Replacements in an antibody Fv against Fe2+ transport system protein A

The target is Fe2+ transport system protein A from unclassified Rhodospirillaceae, possibly a single domain of it: MQNSQMEALTLADLGPGQSGCVVKVADDALGHNLAAMGLVRGATVSLNRTAPMGNPRIYAIKGYQLSLRNEDARKVLLRLS

The starting Fv, with VH and VL each numbered sequentially: VH: QVQLVQSGAEVKKPGSSVKVSCKASGGTISRLIISWVRQAPGQGLEWMGWIFSVLDDTNYAQKFQGRVIITADESSNTAYMELNSLKSEDTAVYYCAKQIFNDEDYFDHFPGNGLDIWGQGTMVTVSS VL: DIVLTQTPLSLPVSLGDQASISCRSSQSLLDDNGNNYLHWYLQKPGQSPKLLIYKASNRASGVPDRFSGSGSGTDFTLKISRVEAEDLGVYFCSQGRPDSPRTFGAGTKLELK

Structure prediction before any mutation:
Amino acid sequence: MQNSQMEALTLADLGPGQSGCVVKVADDALGHNLAAMGLVRGATVSLNRTAPMGNPRIYAIKGYQLSLRNEDARKVLLRLS
Amino acid sequence: QVQLVQSGAEVKKPGSSVKVSCKASGGTISRLIISWVRQAPGQGLEWMGWIFSVLDDTNYAQKFQGRVIITADESSNTAYMELNSLKSEDTAVYYCAKQIFNDEDYFDHFPGNGLDIWGQGTMVTVSS
Amino acid sequence: DIVLTQTPLSLPVSLGDQASISCRSSQSLLDDNGNNYLHWYLQKPGQSPKLLIYKASNRASGVPDRFSGSGSGTDFTLKISRVEAEDLGVYFCSQGRPDSPRTFGAGTKLELK
């Protein structure tokens, strides 16, 4: 498939109406915490809504919602769907 | 379209250090996998290391371990390669190059996919 | 380190000829997912290397279809079906096995007879 993704994308890059698939979860304390909440390689995630100031943002993951600060979301690599 | 533009040629004395810059445009340096590759006059290509700074990840060829430092600065959108304790055999053209991004390549190991965009090269001459 | 041996080191041709360049690896470049981490580059005089073929057989963007790559495991071939003047230069194979440092072949100079 022609790959229009010329650089790594992160969860913080999701726009309204977009979904992505988690590619890599950091192998550190943050990554382990995110994995425990369902952000694992292969998981589908979408942007649900944004707080009034744009940070944190609320993501939908397998039927529940997860609030993440943009700083943490930038450390989750994903492929857009 | 990603482009990589490198700093200019340098002439250095043995024992000194050089720091070559590689500025990205059309992409964000921290989200690119940047390799540094050198080529001595009339010779082949030699890989030195890579950086993927969004994950704070670097890797150095064993030959250069302890002498090379590869960094990136997101605010200037620039990667750097610093080579210390220079010797005459370090005289070469130094290239930065970005790797093709493919999400499949990340699942098991950091991938060594093709280097699809190269900087123009920086000649470093080490002479007394 | 994985050693790549290119043959020939010099390949004199006439324009319009078919050219074939071999790259042999000291270790298999095939991973468990079926990917061969073997890439081909062309370097013209005074220029940076340019990627031609990645993962053995995939043409990079903008590379003419007269270039093709084949092979698997330890033996790989780059073919040019009809050599044009802009194809002259030095061809390098390179391997990128994830668990090994990236290495390059010594190069094959494609030049006019």

All structures and binding changes described here were predicted by computation, and none was observed experimentally.

The first mutant, VH F101->I + D103->N, left predicted binding essentially unchanged. I101 lay against target E7 and A8 as the phenylalanine had, and added a main-chain hydrogen bond with Q5. N103 stayed on target R79 and hydrogen-bonded to the L80 backbone. VH F107 lost its hold on target R41, however, so gains and losses may have cancelled. The starting design remained the reference.

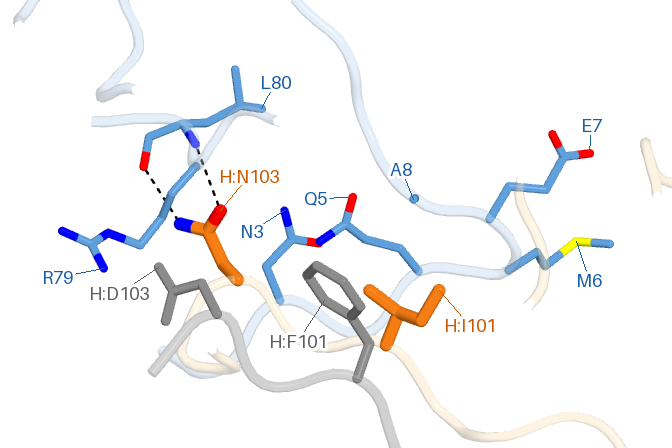
VH F101->I + D103->N near target Q5, E7, A8, R79 and L80, with old side chains gray, new ones orange and target residues blue. These views use one predicted model apiece and draw its polar contacts as dashes; the discussion ignores those that don't recur across predictions.

VH F101->I + P111->V with VL R97->F + D99->G underperformed in silico. The complex could not be modelled reliably, leaving no new contacts to read. Only F101 had steadily touched the target, and isoleucine there had just been tolerated, so the other replacements may have disturbed the shape of the loops.

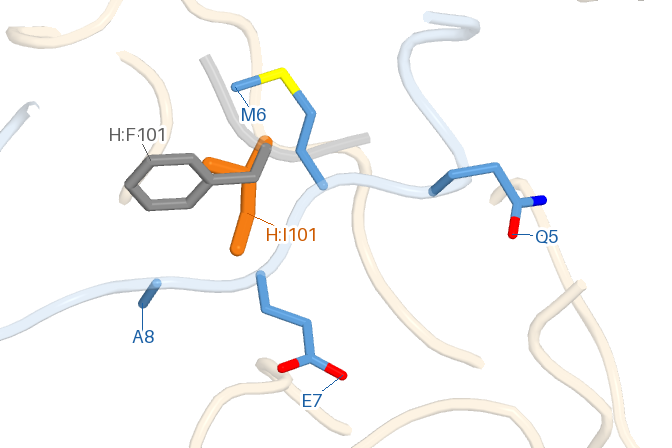
VH F101->I beside target Q5, M6, E7 and A8.

VH R31->K + D56->G + E104->G + G114->A was predicted to be harmless, though no improvement. K31 kept the arginine's salt bridge to target D13 and its backbone hydrogen bond with A8, suggesting that either long cation could serve in this pose. The other positions made no lasting target contact before or after.

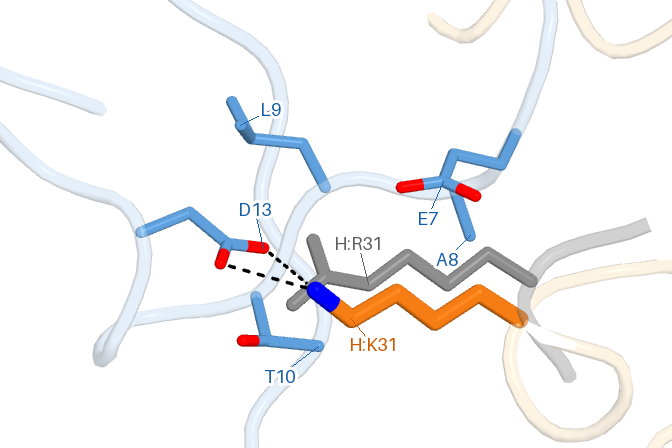
VH R31->K beside target E7, A8 and D13.

With VH D103->E + VL N35->E, predicted binding again held level. D103 had rested against target R79, whereas the longer glutamate only brushed V23, L78 and R79, so extending the acid bought no salt bridge. VL position 35 stayed out of the interface.

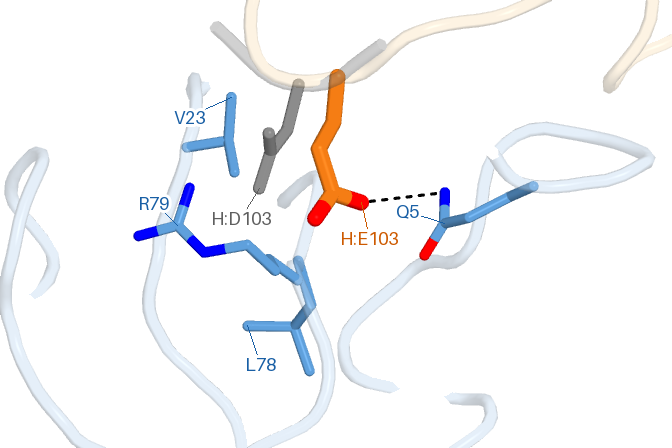
VH D103->E near target V23, L78 and R79.

VH R31->H + L55->F + F101->T + F107->W came out behind in the prediction, with no trustworthy placement on the target. Every replaced residue had been in contact: R31 with target D13, L55 with K24 and L77, F101 with E7 and A8, and F107 with V23 and R41. A short, mostly neutral histidine would be a poor partner for D13, but no single replacement could be blamed.

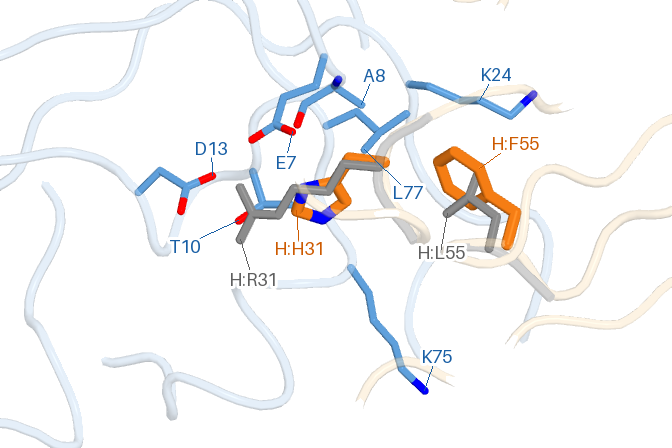
VH L55->F + R31->H laid onto the earlier design's pose, near target E7, D13, K24 and L77.

VH V54->A + F101->N was expected to be a weaker binder, and its binding mode was unresolved. V54 had grazed target T10, R74 and L77, while F101 had covered E7 and A8. Both replacements removed nonpolar surface, which plausibly left too little to bury against the target.

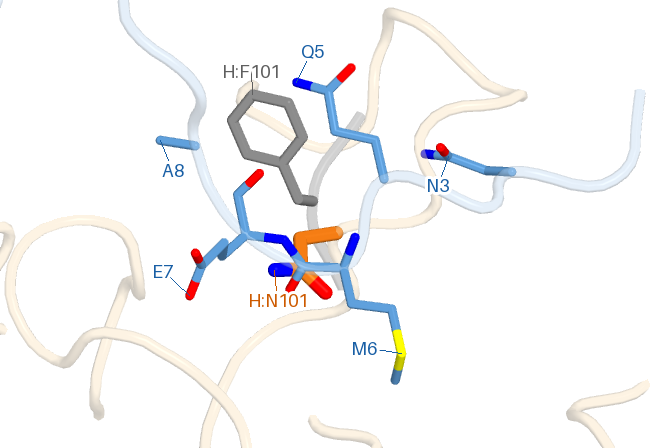
VH F101->N laid onto the earlier design's pose, near target Q5, E7 and A8.

Predicted binding was reduced for VH R31->L + F101->L, which also lacked a dependable model. Leucine at 31 could not replace the salt bridge to target D13. That was a likely cost, although leucine may also have fitted E7 and A8 less well than F101 had.

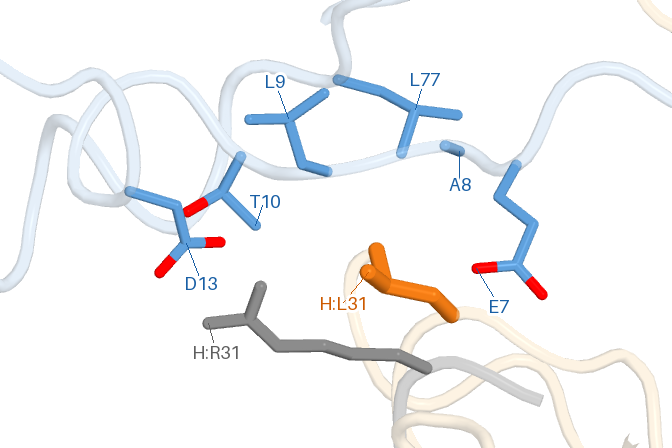
VH R31->L near target E7, A8 and D13.

VH G27->N + F101->L + D103->T + D108->G was predicted to be harmful, and the Fv found no convincing position. G27 and D108 had been only marginally in touch with target E7 and R41, respectively. Exchanging glycines in and out alters backbone freedom, and the contacts of F101 and D103 were also at stake, so the cause stayed open.

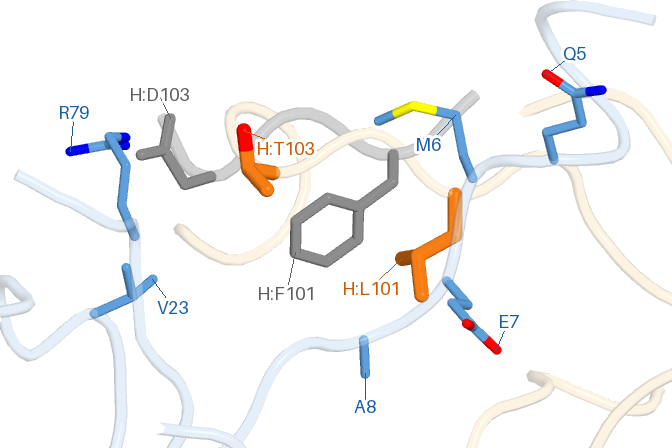
VH F101->L + D103->T near target E7, A8, V23 and R79.

VH V54->I + F107->W outperformed the reference in silico. Where valine had made only glancing contacts, I54 formed a hydrogen bond through its backbone to target K75. W107 lay against target K24 and R41, giving up the phenylalanine's contact with V23 and its backbone bond to R41. A broad indole suits the long aliphatic stems of lysine and arginine, although the credit belonged to the pair. This mutant became the reference.

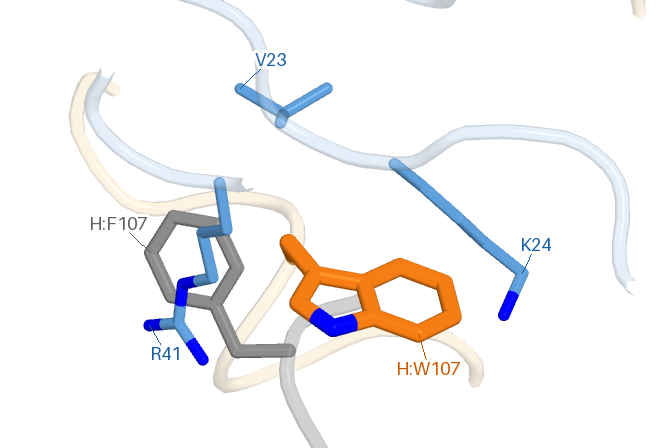
VH F107->W beside target V23, K24 and R41.

On that background, VH F101->I + E104->Y made no real difference to predicted binding. I101 retained target Q5, E7 and A8 but let go of M6. Y104, like the glutamate, merely skimmed target R79, so its ring had little to bury. Neither replacement was kept.

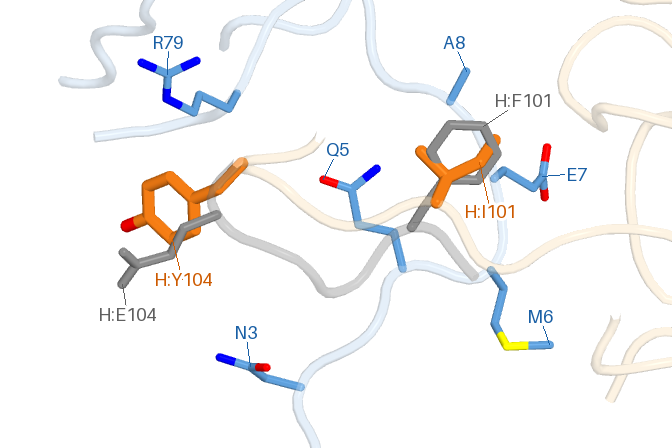
VH F101->I + E104->Y near target Q5, E7, A8 and R79.

VH D103->N + P111->I came out ahead in the prediction. The local contacts did not explain it: position 103 only grazed target R79 either way, and 111 had no stable partner. Elsewhere, VH W107 gained contact with target L77 and VH F110 with V23. Removing a charge and a proline may have let CDR-H3 settle onto these hydrophobic strand residues. Both replacements passed into the new reference.

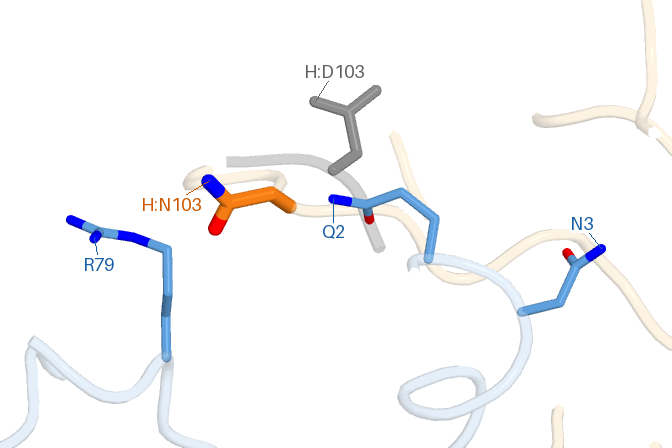
VH D103->N near target Q2, N3 and R79.

VH F101->I + E104->Y + H109->P + F110->V was expected to be a stronger binder, and the pose shifted. I101 and V110 preserved the contacts of the phenylalanines, with target E7 and A8 and with V23 and L77, respectively, while P109 came lightly against R79. Y104 now nestled against target M6 and L80, nonpolar partners that the glutamate had not engaged. VH N103 also reached M6, and VH N102 formed a backbone hydrogen bond to R79.

Since the replacements at 101 and 104 had been neutral on the previous reference, the gain probably depended on a loop reshaped by the changes at 103 and 109 to 111. The shift did bring VH D56 close to the like-charged target D28. This mutant took over as the reference.

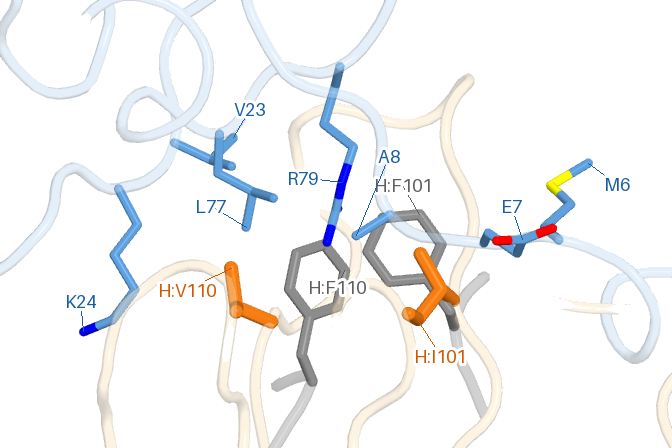
VH F101->I + F110->V near target E7, A8, V23 and L77.

For VH R31->K + D108->P, predicted binding was sharply reduced. K31 again held target D13 and the main-chain bond with A8, though it lacked arginine's additional bond to that backbone. D108 had bonded through its backbone to target R79; P108 lost this, and the backbone bonds from VH N102 and D105 to R79 vanished too. Proline has no amide hydrogen and restricts the chain, making it the likelier culprit, since lysine had been tolerated earlier.

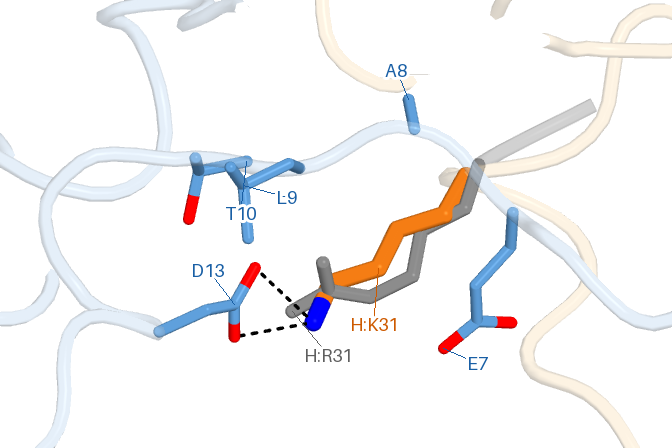
VH R31->K near target E7, A8, L9 and D13.

VH K98->F + N102->K fell far behind in the prediction, and the pose moved. F98 touched target M6 but could not reproduce the lysine's hydrogen bond to the S4 backbone. K102 only brushed Q5 and no longer bonded to R79, where a positive neighbour might have been unwelcome. VH N103 also lost its bonds to the target E7 and L9 backbone, suggesting that the loop had been unseated.

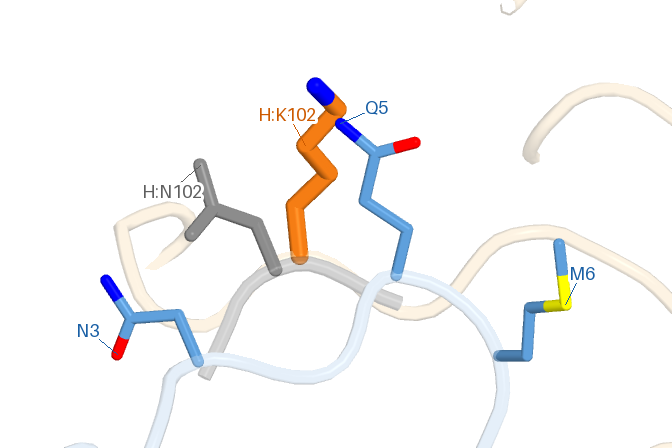
VH N102->K near target N3, Q5 and M6.

VH N103->E + Y104->D was expected to be a much weaker binder. N103 had sat against target M6 and L9 and hydrogen-bonded to the main chain of E7, L9 and L80, while Y104 had covered M6 and L80. Both acids ended up at the fringe, near target N3. A carboxylate cannot donate hydrogen bonds as an amide does and is costly to bury, so this snug site probably excluded them. The reference stood.

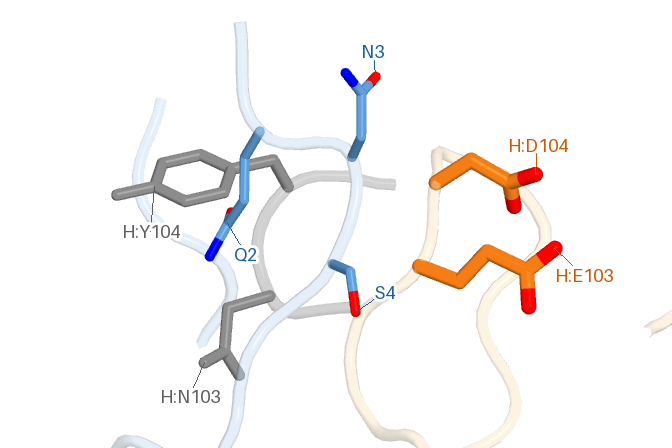
VH N103->E + Y104->D near target Q2, N3 and S4, with the old binder laid onto the new pose.

The best design overall carried VH V54->I + F101->I + D103->N + E104->Y + F107->W + H109->P + F110->V + P111->I, with VL unchanged. It far outperformed the start in silico, although its modelled interface was only moderately certain.

Its sequence: VH: QVQLVQSGAEVKKPGSSVKVSCKASGGTISRLIISWVRQAPGQGLEWMGWIFSILDDTNYAQKFQGRVIITADESSNTAYMELNSLKSEDTAVYYCAKQIINNYDYWDPVIGNGLDIWGQGTMVTVSS VL: DIVLTQTPLSLPVSLGDQASISCRSSQSLLDDNGNNYLHWYLQKPGQSPKLLIYKASNRASGVPDRFSGSGSGTDFTLKISRVEAEDLGVYFCSQGRPDSPRTFGAGTKLELK

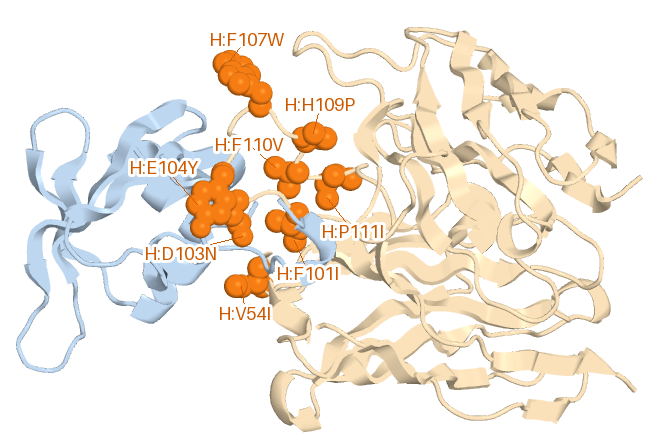
The whole final complex, with the target pale blue, the binder pale orange and side chains that differ from the start as orange spheres.

The predictions favored a binder that gripped the target's M6 to L9 loop and the neighbouring strands, mainly through VH. They favored a long cation at VH 31 for target D13, phenylalanine or isoleucine at 101 over E7 and A8, and, in the final pose, a neutral amide at 103 for the exposed backbone and an aromatic at 104 for M6 and L80. Hydrophobic side chains at VH 52, 54, 55, 106 and 110 covered the surface around target V23, K24, R74 and L77, while VH D56, D57 and E74 paired with target K75, K24 and R74. Tryptophan at 107 and isoleucine at 111 arrived with predicted gains but made no firm final contact.

The predictions also favored keeping VH K98 for the target S4 backbone and a CDR-H3 conformation that offered the main chain of 102, 105 and 108 to R79. Judging from combined replacements, the things to avoid were losing the charge at 31, leucine or small polar residues at 101, lysine at 102 together with phenylalanine at 98, proline at 108, and acids at 103 and 104 once that loop was seated.